Designing a Minibinder for a YCII-Related Domain

How can a small helical protein cover a surface where oily and charged groups lie side by side? The target, a YCII-related domain-containing protein from Eubacteriales, presents phenylalanine, leucine and proline among acidic and basic residues. Burying a nonpolar group generally helps proteins associate, whereas burying a charge strips away water that a polar partner must replace. All structures here are computer models, and every effect on binding is estimated from the modelled interface rather than measured.

Target sequence: MKFIKISEHRPEFFSYLKEHPESLAGPLTEHIEWMQDLKEKGTLVDAYFLPGDGRCITIWDFKDESEVDNNILQDPMELEFTAQFFPAVPLFEHMNNAMNRKE

Starting binder: MEELRKFLEDILDFAKKHPEASMFLVMFLAMQLHRAQKKKAEGDEDAEEIIKLLAPAFRELVELWEEWYNEAKRRREERERRGGGGGRFH

The 90-residue binder meets the target with its second and third helices. Each design is compared with the parent, the best binder so far, which is initially the starting sequence. Every substitution is in the binder.

Design 1. E20 in helix 2 grazes target F49. In helix 3, R59 lies against target K18 and hydrogen-bonds to its backbone, while R79 bonds to the backbone of target G52 and forms a salt bridge with target D53. What do E20Y, R59W and R79I do together?

Prediction: The combination is computed to be unfavorable. Y20 still only grazes the target, W59 rests on target K18 and P21 without the hydrogen bond, and I79 finds no lasting partner. Losing the arginines' polar interactions is a plausible cause. The parent stays.

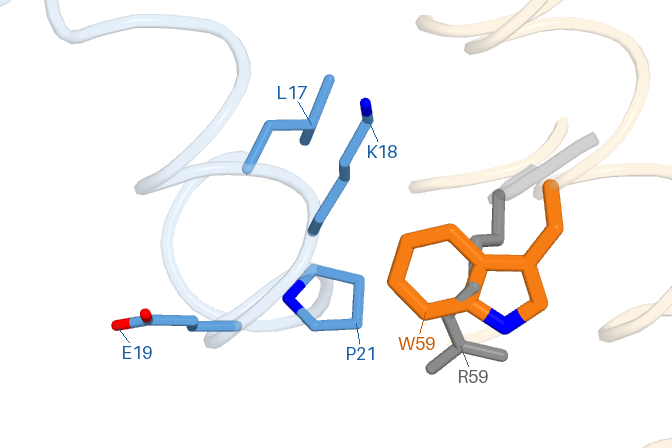
R59W beside target L17, K18, E19 and P21, with the old side chain gray, the new one orange and target residues blue. Dashes in these pictures mark polar contacts in a single prediction; the text goes by what most predictions agree on, which may be fewer bonds.

Design 2. F89, in the terminal loop, has no persistent contact with the target. Does F89Y matter?

Prediction: It is predicted to be neutral and is not kept. The tyrosine also stays free of the target, so its hydroxyl probably has nothing to engage.

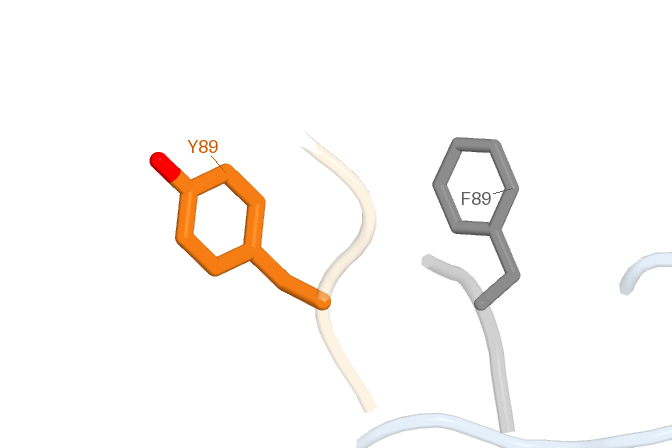
F89Y, with the old binder overlaid on the new pose and no target residue near enough to draw.

Design 3. In helix 3, F58 covers target L17 and P21. R76 pairs with target E8 and D53 but lies against the like-charged target R55, and R79 holds target G52 and D53. What follows from F58L, R76T and R79K?

Prediction: Predicted binding is about the same, and the parent stands. L58 retains target P21, T76 skims target G52 and D53, and K79 disengages. Binder K73 gains a salt bridge to target E8, which, with relief of the repulsion, may offset the losses.

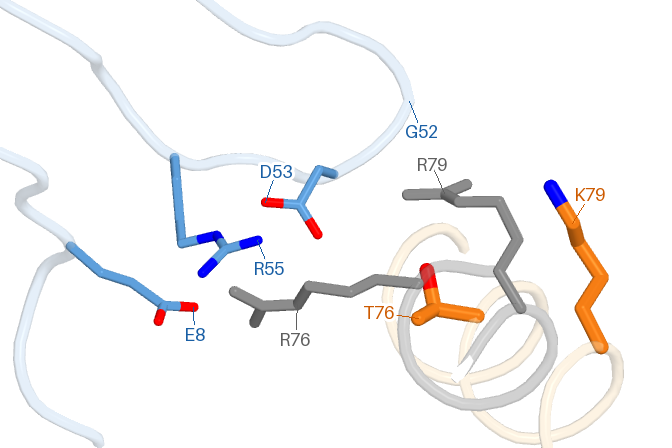
R76T and R79K with target E8, G52, D53 and R55.

Design 4. Q37 in helix 2 touches target E22. Y69 in helix 3 hydrogen-bonds to target E8 and nestles among target H9, F14 and G54, while R76 bridges target E8 and D53. How do Q37R, Y69R and R76I fare?

Prediction: Predicted binding is weaker, so all three are dropped. R37 pairs with target E22, and R69 pairs with target E8 and bonds to the backbone of target D53. However, R69 sits near the positive target R55, I76 cannot form salt bridges, and binder R79 loses its polar contacts. These costs may outweigh the gains.

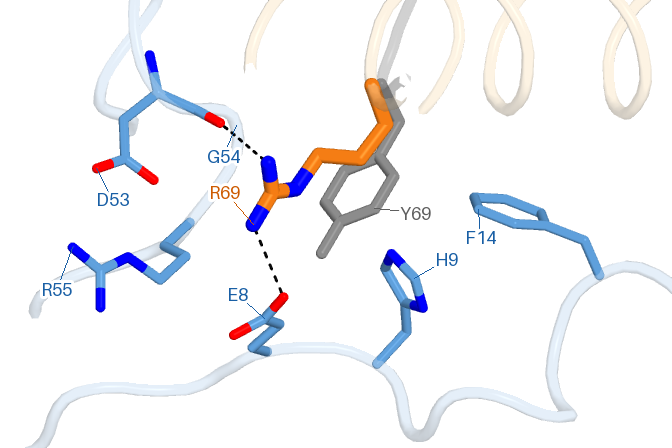
Y69R among target E8, H9, F14, D53, G54 and R55.

Design 5. H90 ends the binder's terminal loop and has no regular partner on the target. What is the effect of H90N?

Prediction: Computed binding is essentially unchanged, probably because the asparagine likewise lies outside the interface. The parent keeps H90.

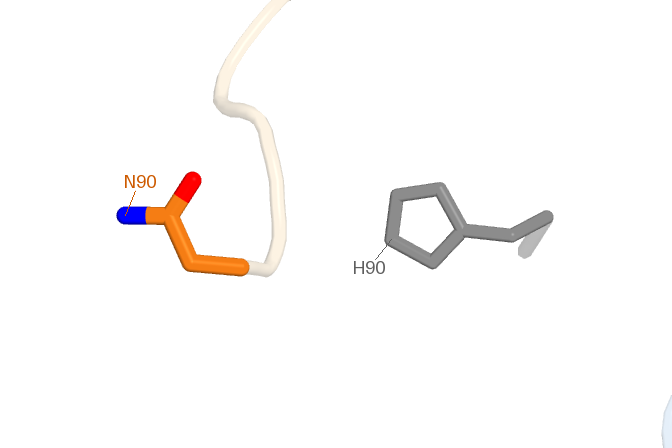
H90N, with the old binder superimposed on the new pose and no target residue within drawing range.

Design 6. M27 in helix 2 rests against the nonpolar target residues L28 and I32. What happens with M27Y?

Prediction: The substitution is predicted to be beneficial, and this design becomes the parent. Y27 lies against target L24 and L28. Nearby, binder A30 shifts from target L28 to L24 and loses its backbone hydrogen bond to target T29, and binder M31 leaves target I32. A broad, rigid ring may cover this leucine surface better than flexible methionine does.

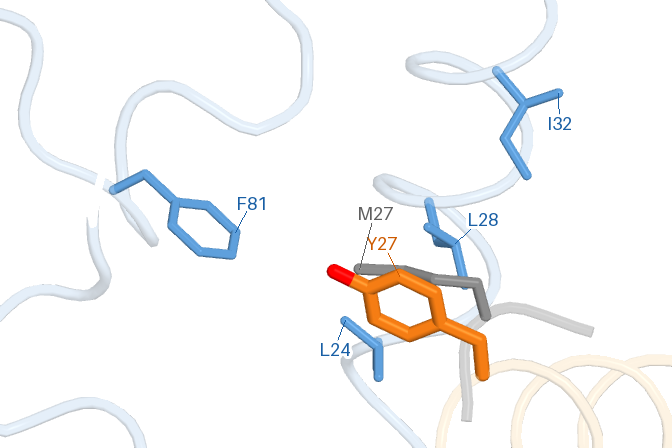
M27Y with target L24, L28, I32 and F81.

Design 7. In helix 2, M31 now contacts target L28 and Q37 just reaches target E22. In helix 3, R59 still bonds to the backbone of target K18. What comes of M31T, Q37N and R59W?

Prediction: The set is computed to be strongly unfavorable and is discarded. T31 only brushes target T29 and I32, N37 has no stable contact, and W59 leans on target P21 instead of K18. Shorter side chains on helix 2 and the missing hydrogen bond could both contribute.

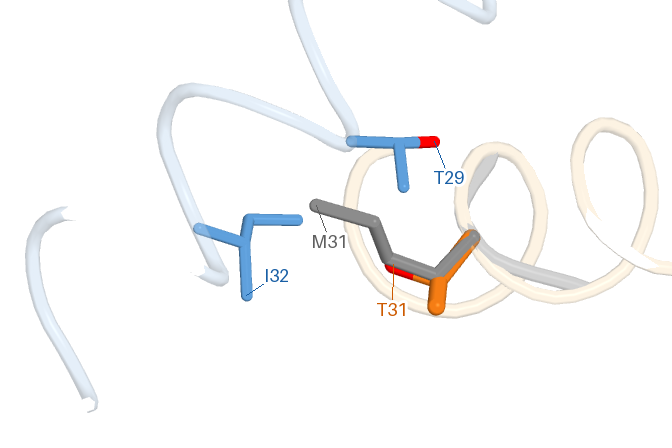
M31T near target T29 and I32, with the old binder overlaid on the new pose.

Design 8. E66 in helix 3 touches target F14 and forms a salt bridge with target K18. What does shortening it through E66D do?

Prediction: The change is predicted to be neutral. Aspartate keeps both interactions, suggesting that either acid can reach the lysine. E66 remains in the parent.

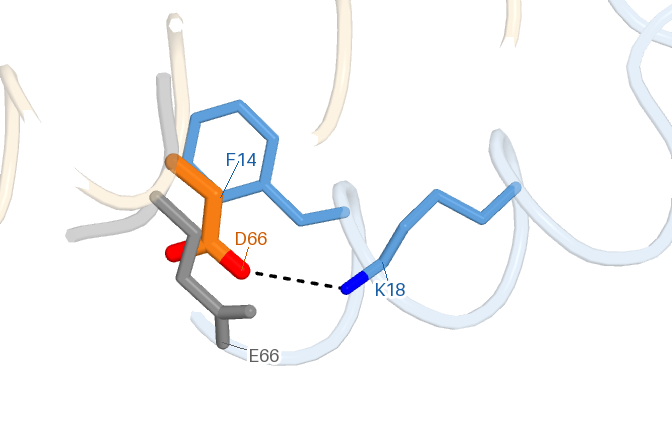
E66D beside target F14 and K18.

Design 9. Along helix 2, Y27 contacts target L24 and L28, A30 meets target L24, and L33 meets target P21. How does the binder respond to Y27W, A30Y and L33M?

Prediction: Predicted binding is much weaker, and the parent is retained. The model cannot place this binder reliably, so no contacts are available to explain the result. Crowding is one possibility, since a large ring replaces a small alanine facing the target.

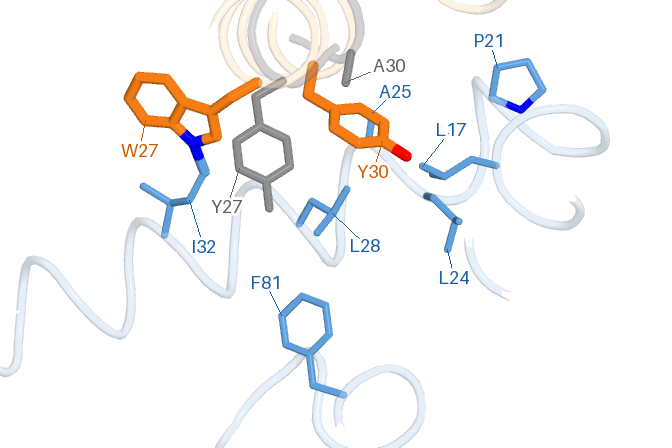
A30Y and Y27W with target L17, P21, L24, A25, L28, I32 and F81.

Design 10. The ring of F58 in helix 3 sits on target L17 and P21. What is the result of exchanging rings through F58H?

Prediction: This is predicted to be deleterious, so F58 stays. Histidine touches the same residues, and the contacts alone do not explain the difference. Its smaller, more polar ring probably gains less from burial against hydrocarbon.

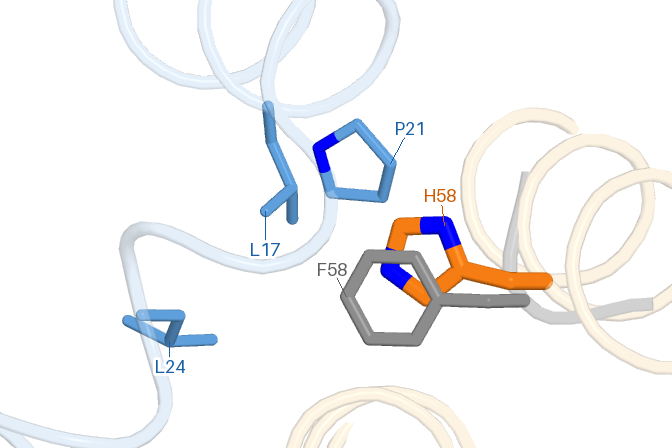
F58H beside target L17, P21 and L24.

Design 11. Q37 in helix 2 makes glancing contact with the acidic target E22. How does Q37K affect the complex?

Prediction: Lysine is computed to be unfavorable and is not adopted. It forms a salt bridge with target E22, but binder R59 loses its bond to the backbone of target K18, and binder Y69 leaves target G54. An ion pair competing with water may be worth too little to repay those losses.

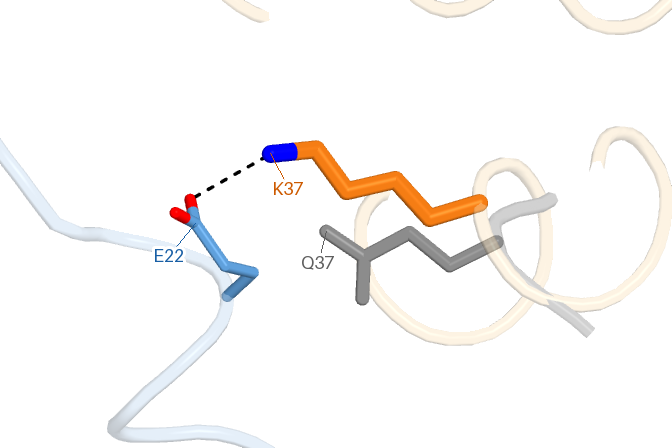
Q37K with target E22.

Design 12. Q37 brushes target E22. In helix 3, Y69 bonds to target E8 and contacts target F14 and G54, while A72 skims target G52 and D53. What do Q37R, Y69A and A72H produce?

Prediction: Together they are predicted to be severely deleterious, and none is kept. No dependable arrangement of the complex emerges, leaving the cause uncertain. Removing the ring at position 69 could leave a gap beside target F14, but its effect is not isolated.

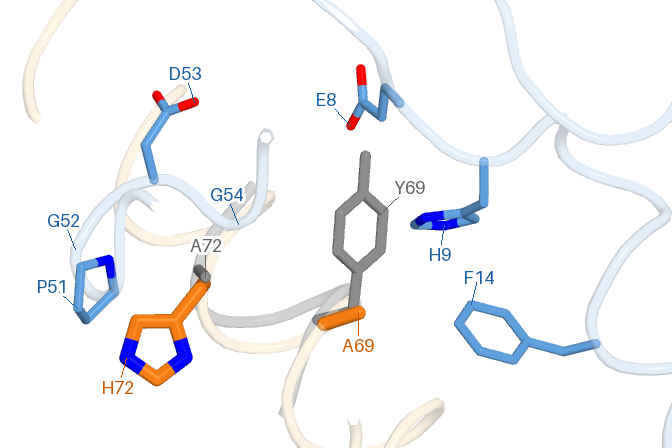
Y69A and A72H with target E8, H9, F14, P51, G52, D53 and G54.

Design 13. A55 in helix 3 makes no consistent contact with the target. Does A55V matter?

Prediction: Predicted binding is stronger, and V55 joins Y27 in the new parent. Valine reaches target P21 and E22, so its extra methyl groups probably fill space that alanine leaves open. Helix 2 also resettles: Y27 gains target H31 and I32, A30 regains target L28, and both leave target L24.

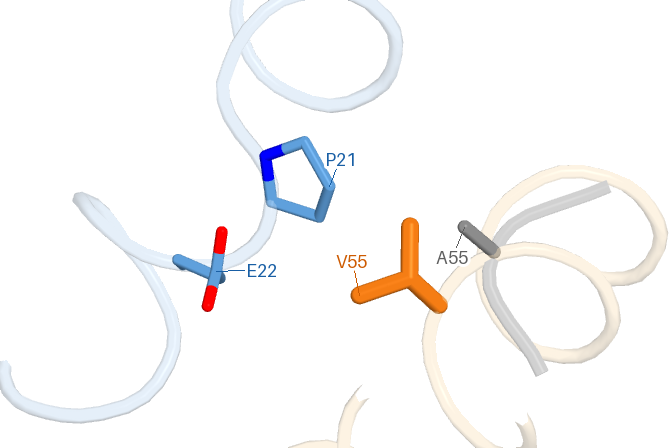
A55V beside target P21 and E22.

Design 14. In helix 3, E63 touches target K18, and W68 covers target F49, P51 and G54. Y69 bonds to target E8 and lies among target H9, F14 and G54. What follows from E63D, W68E and Y69H?

Prediction: The trio is computed to be favorable and is carried forward. D63 forms a salt bridge with target K18, and H69 hydrogen-bonds to target H9 in place of E8 while keeping the tyrosine's other neighbors. E68 makes no lasting contact. The new polar interactions may outweigh the lost tryptophan packing, although no single substitution can take the credit.

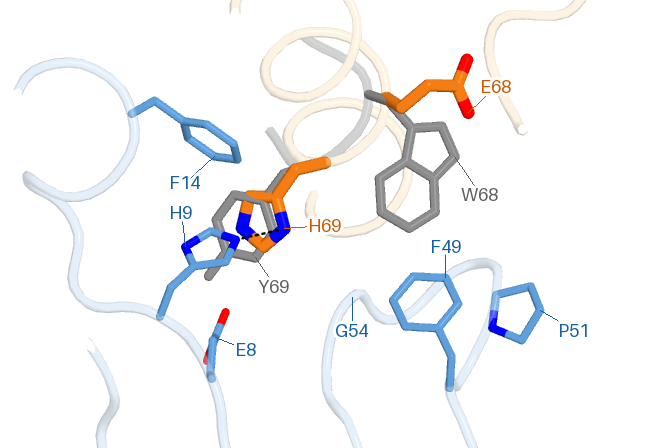
Y69H and W68E with target E8, H9, F14, F49, P51 and G54.

Design 15. Along helix 3, I51 touches target E22, R59 bonds to the backbone of target K18, and A72 rests on target G52 and D53. How do I51Y, R59V and A72G fare?

Prediction: Computed binding hardly moves, and the parent stands. Y51 only grazes target P21 and E22, and V59 touches target K18 without the hydrogen bond. G72 and binder K73 both form backbone-to-backbone bonds with target D53, so a closer fit to that loop may balance the losses.

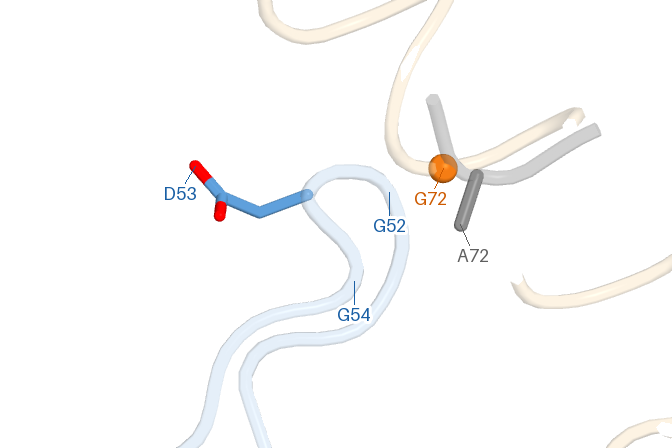
A72G beside target G52, D53 and G54.

Design 16. A30 in helix 2 contacts target L28 and bonds through its backbone to target T29. In helix 3, F58 covers target L17, P21 and L28, and A72 meets target G52 and D53. What happens with A30G, F58E and A72L?

Prediction: Predicted binding is far weaker, and the design is set aside. G30 merely brushes target A25, and E58 retains only target P21, though L72 adds target G54. A charge on the nonpolar patch is a likely cost, consistent with F58H, and glycine may also loosen helix 2.

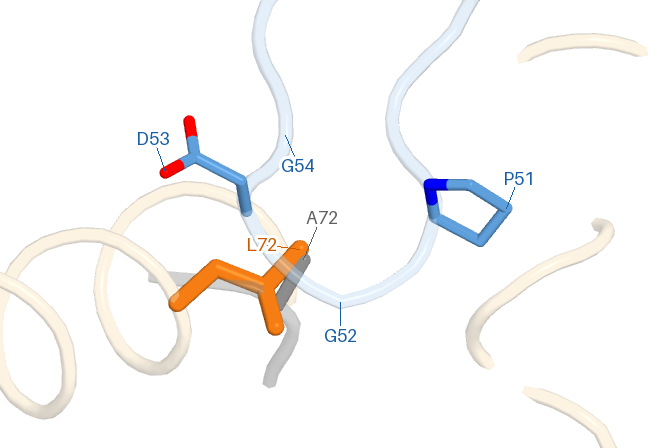
A72L with target P51, G52, D53 and G54.

Design 17. I51 in helix 3 lies against target E22. What does trimming it through I51V do?

Prediction: The substitution is predicted to be neutral and is not kept. Valine preserves the contact, suggesting that isoleucine's extra carbon contributes little.

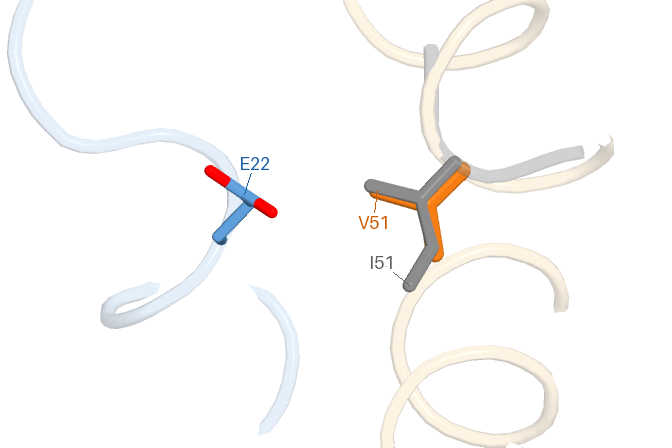
I51V beside target E22.

The best binder overall is design 14, which carries M27Y, A55V, E63D, W68E and Y69H. Its predicted binding is much stronger than that of the starting sequence, and its interface is modelled with confidence.

Final binder: MEELRKFLEDILDFAKKHPEASMFLVYFLAMQLHRAQKKKAEGDEDAEEIIKLLVPAFRELVDLWEEEHNEAKRRREERERRGGGGGRFH

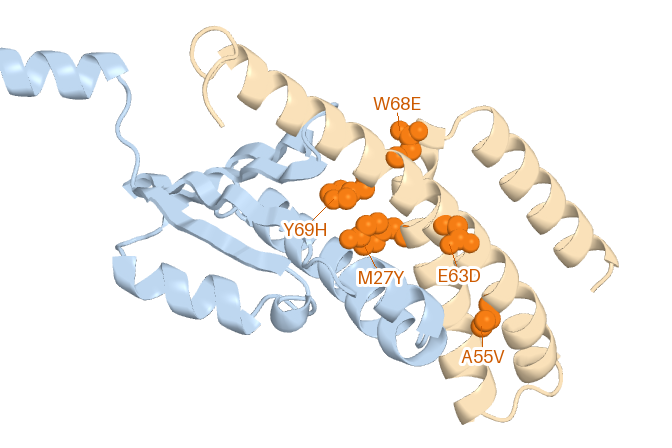
The final complex, with the target pale blue, the binder pale orange and side chains that differ from the start as orange spheres.

The predictions favor nonpolar coverage of the target's helices. This means a tyrosine at binder position 27 over target L28, H31 and I32, a valine at 55 against target P21, and a hydrophobic residue at 58, where phenylalanine spans target L17, P21 and L28. A small A30 and a long M31 fit beside target T29. Binder H34, V62 and W65 extend the contact surface, though none is varied here.

Around this core, the favored design surrounds target K18 with acids at 63 and 66 and a hydrogen bond from R59 to its backbone. It places a hydrogen-bonding ring at 69, beside target H9 and F14, and a small residue at 72. Binder R76 and R79 pair with target D53, but they, like W68 and R59, appear replaceable in some combinations.

The predictions disfavor polar side chains at 58 and a positive charge at 37, even when that charge makes a salt bridge. On the less direct evidence of combined substitutions, they also discourage tyrosine or glycine at 30, threonine at 31, tryptophan at 59 and loss of the ring at 69. The substitutions tried in the terminal loop bring no computed gain.